# Antibody Fv variants against a DUF1904 family protein

Target, a DUF1904 family protein from Catenovulum: MPHLRLYAVPEEAAVAASETLLPKLAEIVDCPLDYFTLQLVNSTFYSAGKKVCGEPYIDVHWFAREQAVQDKFAACVQEFFLPYFSGQDITCVFTTLEGKDYYENGVHY

Starting Fv, numbered sequentially along each chain: VH: EVQLQQSGPELEKPGASVKISCMASGYVFTHVDMNWVKQSNGKSLEWIGNIRISKGITRYNQKFKDKATLTVDKSSSTAYMQLKSLTSEDSAVYYCARDPGPFDIEFVMDYWGQGTSVTVSS VL: DIVMTQSPATLSVTPGDRVSLSCRASQSISNKLHWYQQKSHESPRLLIKYATESVIPSRFSGSGSGSDFTLSINSVEPEDVGVYYCQNSKQGRYTFGSGTKLEIK

Predicted starting complex, target first:
Amino acid sequence: MPHLRLYAVPEEAAVAASETLLPKLAEIVDCPLDYFTLQLVNSTFYSAGKKVCGEPYIDVHWFAREQAVQDKFAACVQEFFLPYFSGQDITCVFTTLEGKDYYENGVHY
Amino acid sequence: EVQLQQSGPELEKPGASVKISCMASGYVFTHVDMNWVKQSNGKSLEWIGNIRISKGITRYNQKFKDKATLTVDKSSSTAYMQLKSLTSEDSAVYYCARDPGPFDIEFVMDYWGQGTSVTVSS
Amino acid sequence: DIVMTQSPATLSVTPGDRVSLSCRASQSISNKLHWYQQKSHESPRLLIKYATESVIPSRFSGSGSGSDFTLSINSVEPEDVGVYYCQNSKQGRYTFGSGTKLEIK
């Protein structure tokens, strides 16, 4: 159940990701596509007391796979978003979910 | 102890519908997926579809998308499969089989019901 | 859809024989291959998951990856009579082989 949150990403990139990136990621993870969620998060960035322009940040919450699968996933994300961001760093971060911390309808996994 | 108890044998006429039940016990019903499988006499097993019980999301084998409907009753921990417009080709044994799915990162049918025989008389 | 091809269709053996059952996928499924045993008048039972992981410590072992897989029975016993199915589970979609029937001579 990978949950992707996109920060400082244009909406057209998020729309395109939902159509072409998520199917590729589903192949890499080897799970059904309907297990993915994709969220565009409107956000404001701050540094040293000032509002700043954000750099693209992709936050992945998932039930962890092996490092090799995670590396392929991150590479696929990087390759997809790179054309949308000239000269900017693209950050991709993984947060591991545990069944005991993941609740649906008040009952954990 | 994980148990999947299916409803009894069905004898039906062509054109009728049948609804097979699969009652689950020994685990959290809503957090594990359920598969349905057809076994024809002398033939290999065929996957009919899957229901992600927590979300009510169904995935069907294309062959069965117009034949089978998968539903659940969460309060009774029971999964259902309805077969419509029965023909002699629908005569088979039908199994429910649970699927740990994304929680365990395992897509496998680890526990099976005892099977439900459906006979369509012509 | 990924087609699973099992061979032989029937295997007649003597108790104590070491036997191998073949399963071939029409494309690579990495290790997403499982083996089931179905005895007469019973539902299928999971023996091996993910090509090599035994569910029950026993005479059964699985090998292979990609598109070619093998179920091995170390020393066949009379209670092993039944049909053995392989199953692909890539992306949570399932296809079964046609089965190998194991018989005792």
């Amino acid at each position: 159940m990978p949950h992707l949150r996109l920060y400082a990403v244009p909406e057209e990139a998020a729309v395109a990701a939902s159509e072409t990136l998520l199917p590729k990621l589903a192949e890499i993870v080897d799970c059904p596509l309907d297990y993915f969620t994709l969220q565009l998060v409107n956000s404001t960035f701050y540094s040293a007391g000032k509002k700043v322009c954000g750099e693209p940040y992709i936050d992945v919450h998932w039930f962890a796979r092996e490092q090799a699968v995670q590396d392929k996933f991150a590479a696929c994300v990087q390759e997809f978003f790179l054309p949308y961001f000239s000269g900017q760093d693209i950050t991709c971060v993984f947060t591991t979910l545990e069944g005991k911390d993941y609740y649906e309808n008040g009952v954990h996994y | 102890e994980v148990q999947l108890q299916q409803s009894g044998p069905e004898l039906e006429k062509p054109g009728a519908s049948v609804k097979i039940s699969c009652m689950a016990s020994g685990y959290v019903f809503t957090h594990v997926d359920m598969n349905w499988v057809k076994q024809s006499n002398g033939k290999s097993l065929e996957w009919i579809g899957n229901i992600r019980i927590s979300k009510g999301i169904t995935r069907y084998n294309q062959k069965f998308k117009d034949k089978a409907t998968l539903t659940v009753d969460k309060s009774s921990s029971t999964a259902y499969m309805q077969l419509k417009s029965l023909t002699s080709e629908d005569s088979a044994v039908y199994y429910c089989a649970r699927d740990p799915g994304p929680f365990d990162i395992e897509f496998v049918m680890d526990y099976w019901g005892q099977g439900t025989s459906v006979t369509v008389s012509s | 859809d990924i087609v699973m091809t099992q061979s032989p269709a029937t295997l007649s053996v003597t108790p104590g024989d070491r036997v191998s059952l073949s399963c071939r996928a029409s494309q690579s499924i990495s290790n997403k291959l499982h083996w089931y045993q179905q005895k007469s008048h019973e539902s299928p039972r999971l023996l091996i998951k993910y090509a090599t992981e035994s569910v029950i410590p026993s005479r059964f072992s699985g090998s292979g990856s990609g598109s070619d897989f093998t179920l091995s029975i170390n020393s066949v016993e009379p209670e092993d009579v039944g049909v053995y199915y392989c199953q692909n589970s890539k992306q949570g979609r399932y296809t079964f082989g046609s089965g190998t029937k194991l018989e005792i001579k």

All structures and binding outcomes here are computed predictions, not experimental measurements.

## VH R to W at position 59

Predicted binding is far weaker with this CDR-H2 mutation. VH R59 rests on target P32 and forms a salt bridge with target D34, whereas the variant has no reliable pose. The charge is gone, and the rigid indole may be too bulky here.

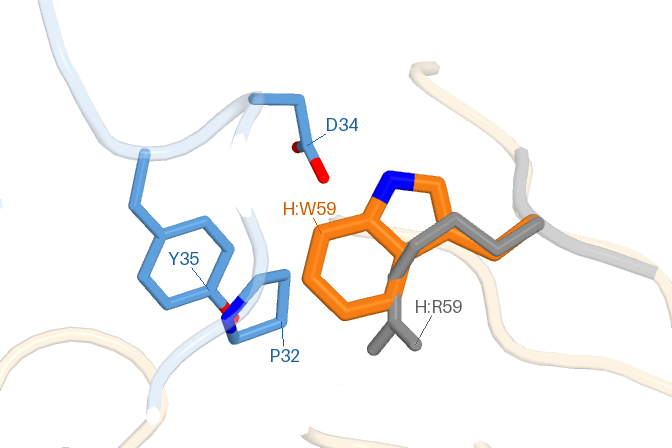
VH R to W at position 59, overlaid on the earlier pose near target P32, D34 and Y35, with the old side chain gray, the new orange and target residues blue. Only one of the repeated predictions is pictured each time, with dashes for its possible hydrogen bonds; a bond that most other predictions lack is treated as absent in the text.

## VH H to W at position 31, P to R at position 102 and F to L at position 107

The calculation strongly disfavors this variant. Originally, VH H31 hydrogen-bonds to the target V107 backbone, VH P102 touches target M1 and Y35, and VH F107 covers target C31, P32 and Y35. The variant cannot be placed confidently, and no single mutation can be blamed.

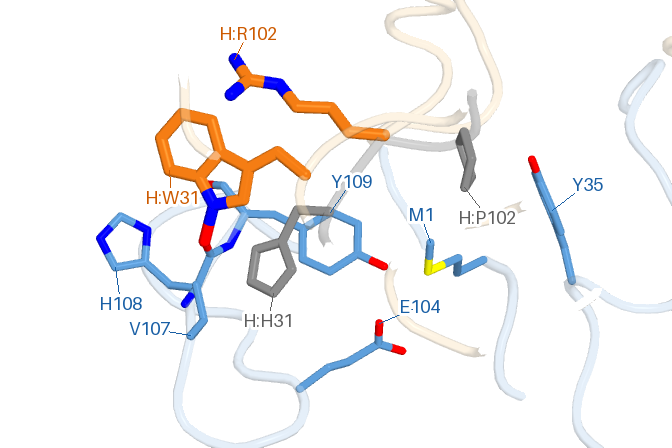
VH H to W at position 31 and P to R at position 102, near target M1, Y35, E104, V107 and Y109.

## VH D to I at position 33

This CDR-H1 mutation is predicted to be harmless, but brings no gain and is not kept. A hydrogen bond to target Y35 gives way to nonpolar contact with that residue. VH R52 replaces VH K55 in a salt bridge with target E104, one of several shifts that may compensate.

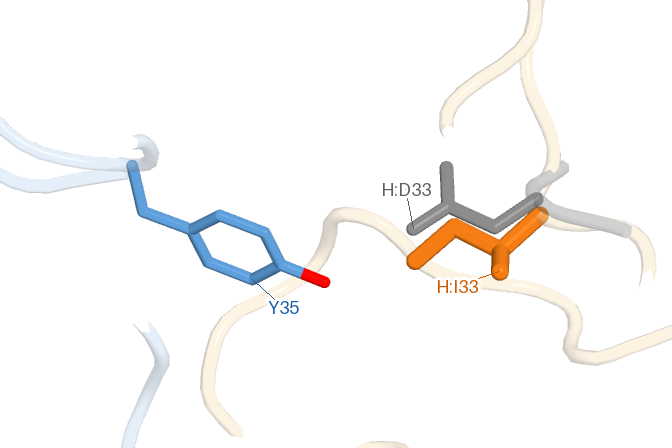
VH D to I at position 33, beside target Y35.

## VH S to W at position 54

The modelled interaction gets weaker with tryptophan in this CDR-H2 position. VH S54 hydrogen-bonds to target E104, and a large ring may not fit where the small hydroxyl does. The variant's pose is too uncertain to confirm this.

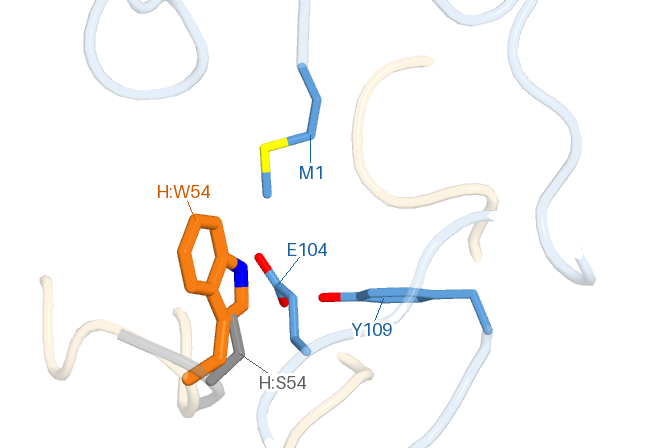
VH S to W at position 54, near target M1, E104 and Y109.

## VH H to F at position 31 and D to M at position 33

These CDR-H1 mutations are expected to reduce affinity greatly. VH H31 lies against target E104, V107 and Y109, bonding to the V107 backbone, while VH D33 bonds to target Y35. No dependable pose emerges, perhaps because the nonpolar replacements cannot supply those hydrogen bonds.

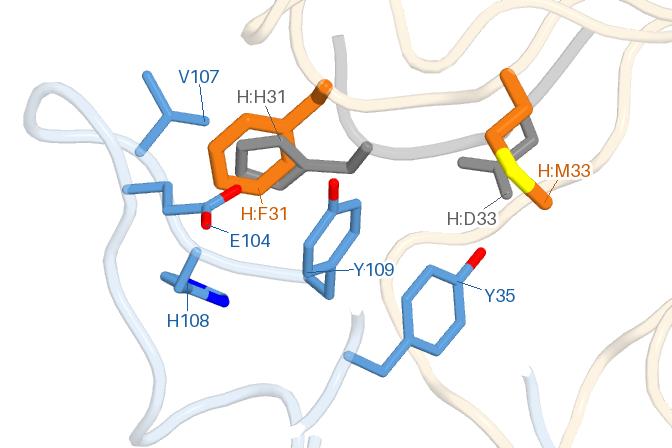
VH H to F at position 31 and D to M at position 33, near target Y35, E104, V107 and Y109.

## VL K to R at position 32 and Q to M at position 91

Predicted binding is stronger, and this variant becomes the running best. In CDR-L1, R32 adds a salt bridge to target D30, which lysine only touches. In CDR-L3, M91 gives up a hydrogen bond to target E27 but extends its contact to target A26 and C31, keeping the backbone bond to D30. Either mutation could account for the gain.

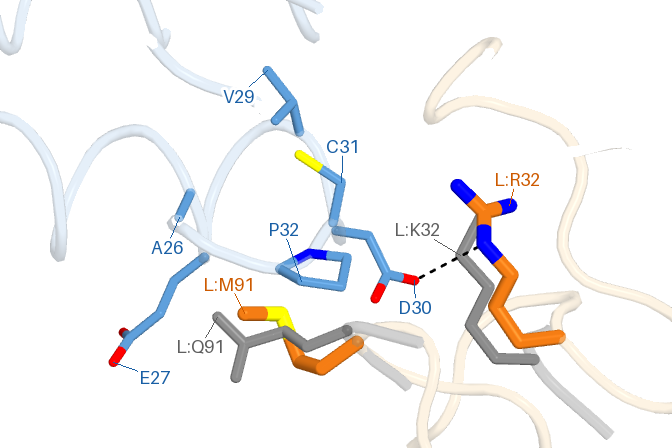
VL K to R at position 32 and Q to M at position 91, near target A26, E27, D30 and C31.

## VH R to Y at position 59 and F to A at position 103, with VL R to Q at position 32

This combination is predicted to be very harmful. It removes the charges that pair with target D34 and D30, along with the ring lying on target F63, G99 and Y109. These losses may add up, though there is no trustworthy pose to inspect.

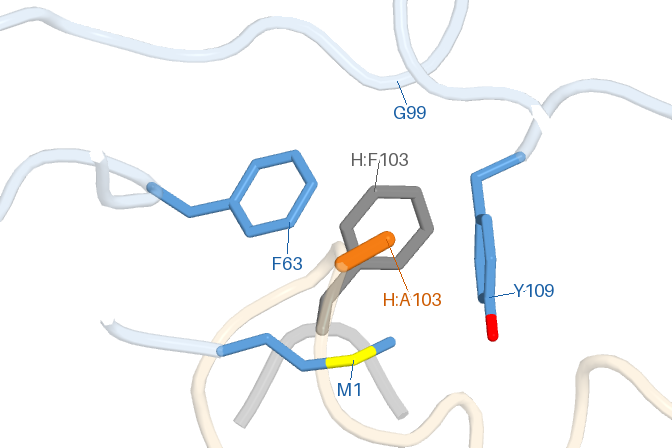
VH F to A at position 103, near target M1, F63, G99 and Y109.

## VH D to N at position 33, P to R at position 102 and F to L at position 103

The calculation favors this variant, and all three mutations join the running best. VH N33 keeps the hydrogen bond to target Y35 without a charge. In CDR-H3, R102 leaves target M1 and Y35 and only grazes Y109, while L103 retains target F63 and Y109 but loses G99.

In this design VH D104 engages target M1, C31, Y35 and R65, contacts absent at the start. Replacing proline may let the loop settle differently, but no mutation is isolated.

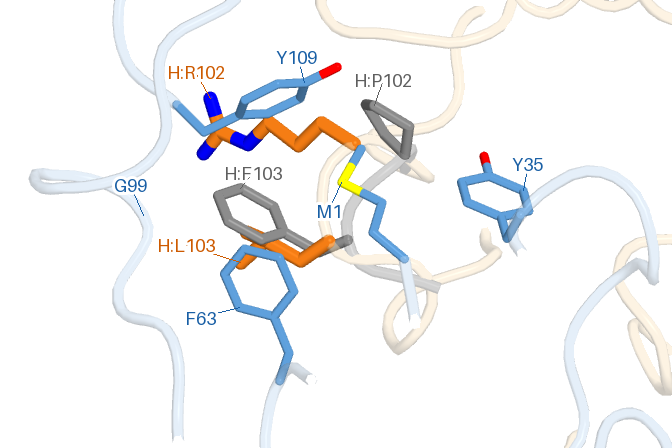
VH P to R at position 102 and F to L at position 103, near target M1, Y35, F63 and Y109.

## VH R to L at position 59

Predicted binding is about unchanged, and the running best keeps arginine. VH L59 loses both the contact with target P32 and the salt bridge to target D34. Those contacts therefore seem dispensable here, suggesting that tryptophan's problem in the starting design is bulk.

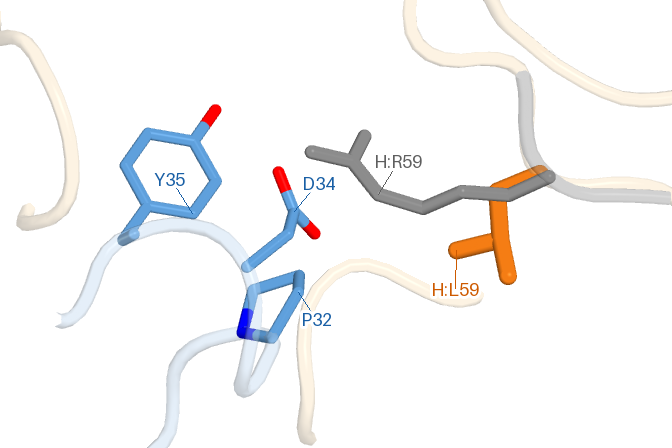
VH R to L at position 59, near target P32, D34 and Y35.

## VH R to Y at position 52 and D to T at position 104

The modelled interaction gets much weaker. VH R52 holds target D34 through a salt bridge and a bond to its backbone; tyrosine bonds to target E104 instead. VH D104 pairs with target R65 and bonds to the target M1 backbone, whereas threonine makes no lasting contact. A new salt bridge from VH R102 to target E104 apparently cannot compensate.

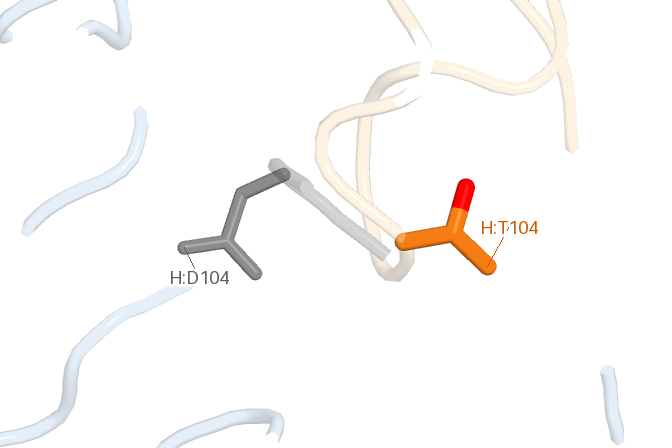
VH D to T at position 104, with the earlier binder overlaid on the new pose.

## VH R to M at position 102 and D to V at position 104, with VL M to H at position 91

Together these mutations are expected to reduce affinity sharply. VH M102 reaches target M1, Y35 and F63, but VH V104 loses the aspartate's whole network. VL H91 keeps target E27 and the backbone bond to D30 while losing A26. Removing VH D104 is again a plausible cause, though never tested alone.

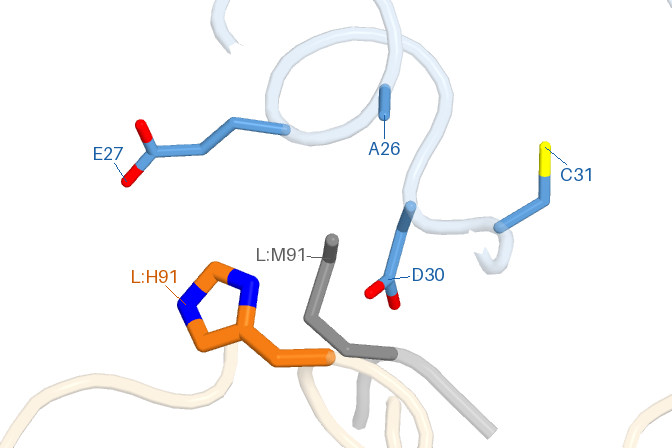
VL M to H at position 91, near target A26, E27, D30 and C31.

## VH I to Y at position 105

The calculation is indifferent to this CDR-H3 mutation, so isoleucine stays. Both side chains lean on target R65, and the aromatic ring finds no new partner.

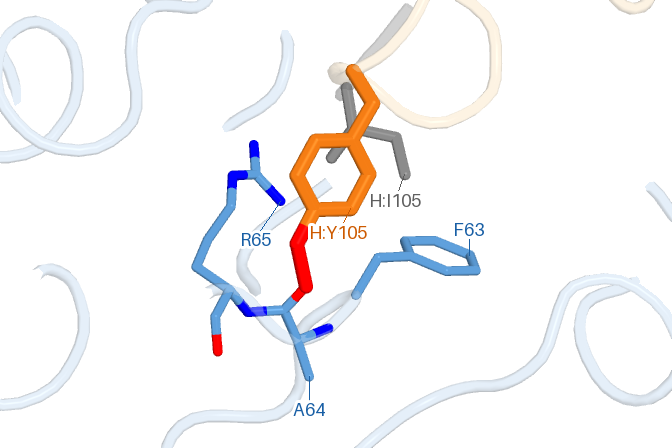
VH I to Y at position 105, near target F63, A64 and R65.

## VH R to K at position 52 and F to L at position 107

Predicted binding is far weaker with this pair. VH K52 still touches target Y35 but loses both links to target D34, so positive charge alone may not substitute for arginine. VH L107 keeps target P32 but loses C31 and Y35. The backbone bond from VH D104 to target R65 also disappears.

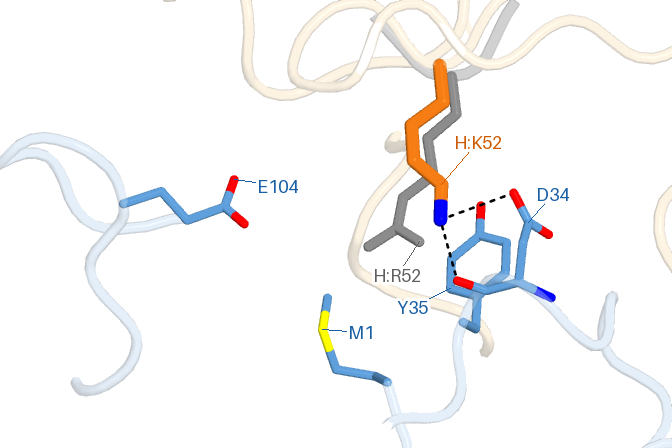
VH R to K at position 52, near target M1, D34, Y35 and E104.

## VH V to N at position 108

This CDR-H3 mutation is predicted to be helpful and enters the running best. Neither valine nor asparagine touches the target consistently, so the contacts do not explain the gain.

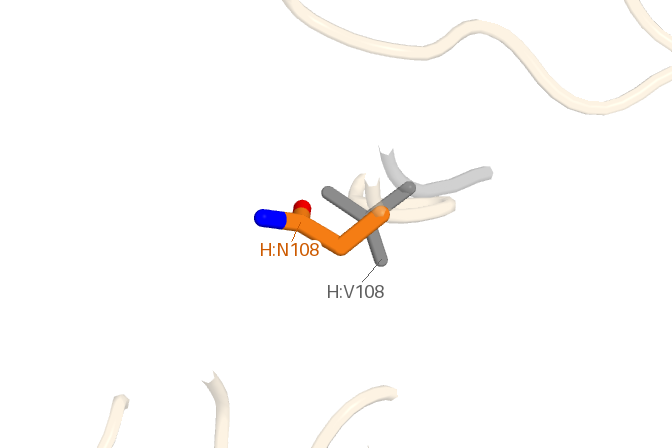
VH V to N at position 108, with no target residue close enough to draw.

## VH N to D at position 33, with VL R to H at position 32

The variant is heavily disfavored by the calculation. VH D33 still hydrogen-bonds to target Y35, while VL H32 replaces the salt bridge to target D30 with a hydrogen bond. The lost charge pair may be responsible, as may the restored negative charge in VH.

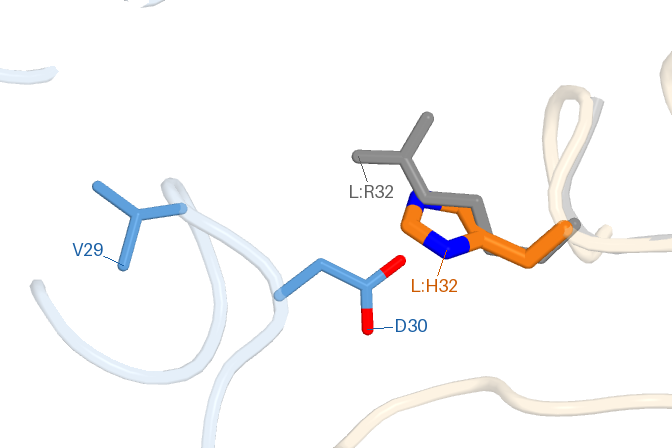
VL R to H at position 32, near target V29 and D30.

## VH F to G at position 107

With glycine here, the modelled interaction gets much weaker. The ring covering target C31, P32 and Y35 is gone. VH R52 also loses its salt bridge to target D34, and VH D104 its backbone bond to target R65, suggesting that the ring steadies neighboring polar contacts.

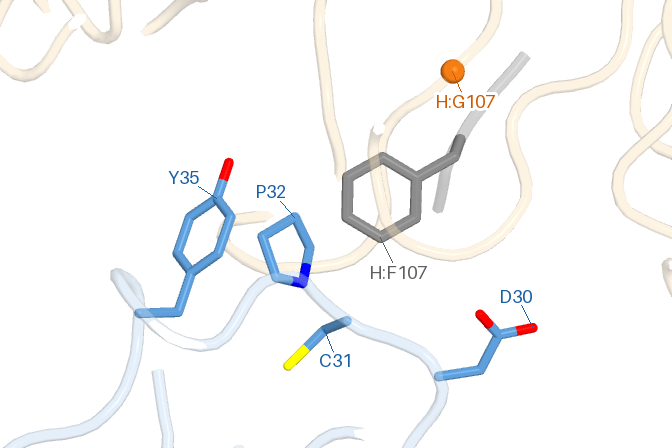
VH F to G at position 107, near target D30, C31, P32 and Y35.

## VH R to Y at position 102 and I to E at position 105

These mutations are expected to reduce affinity and are not kept. VH Y102 touches target G99 as well as Y109, and VH E105 gains a salt bridge to target R65 but loses target F63. The new charge pair may not repay the lost nonpolar contact and the cost of desolvating glutamate.

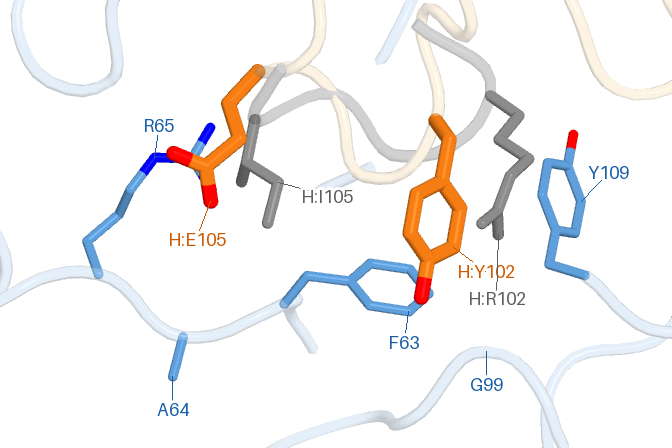
VH R to Y at position 102 and I to E at position 105, near target F63, R65, G99 and Y109.

## The final design and what the predictions favor

The best design overall carries VH N33, R102, L103 and N108 with VL R32 and M91. Its predicted binding is far stronger than the starting design's, and its interface is modelled with confidence.

Final Fv: VH: EVQLQQSGPELEKPGASVKISCMASGYVFTHVNMNWVKQSNGKSLEWIGNIRISKGITRYNQKFKDKATLTVDKSSSTAYMQLKSLTSEDSAVYYCARDPGRLDIEFNMDYWGQGTSVTVSS VL: DIVMTQSPATLSVTPGDRVSLSCRASQSISNRLHWYQQKSHESPRLLIKYATESVIPSRFSGSGSGSDFTLSINSVEPEDVGVYYCQNSKMGRYTFGSGTKLEIK

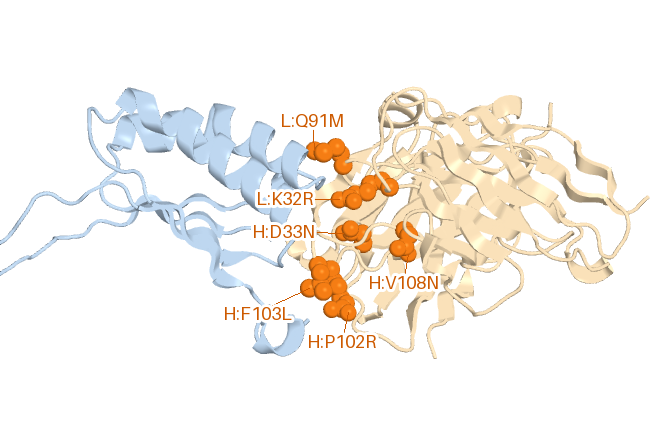
The final complex, with the target pale blue, the binder pale orange and side chains that differ from the start as orange spheres.

The predictions favor an aromatic ring at VH 107 over target C31, P32 and Y35. They also favor arginines at VH 52 and VL 32 facing target D34 and D30, and aspartate at VH 104 engaging target M1 and R65, although this evidence comes from combined mutations. Around them, the favored design places hydrogen-bonding side chains at VH 31, 33 and 54, and nonpolar ones at VH 103, VH 105 and VL 91. Asparagine at VH 108 is favored without steady target contact.

Leucine at VH 59 and tyrosine at VH 105 are predicted to be harmless. The calculations argue against tryptophan at VH 54 or 59, removing the ring at VH 107, and combinations that break the salt bridges of VH R52, VH D104 or VL R32.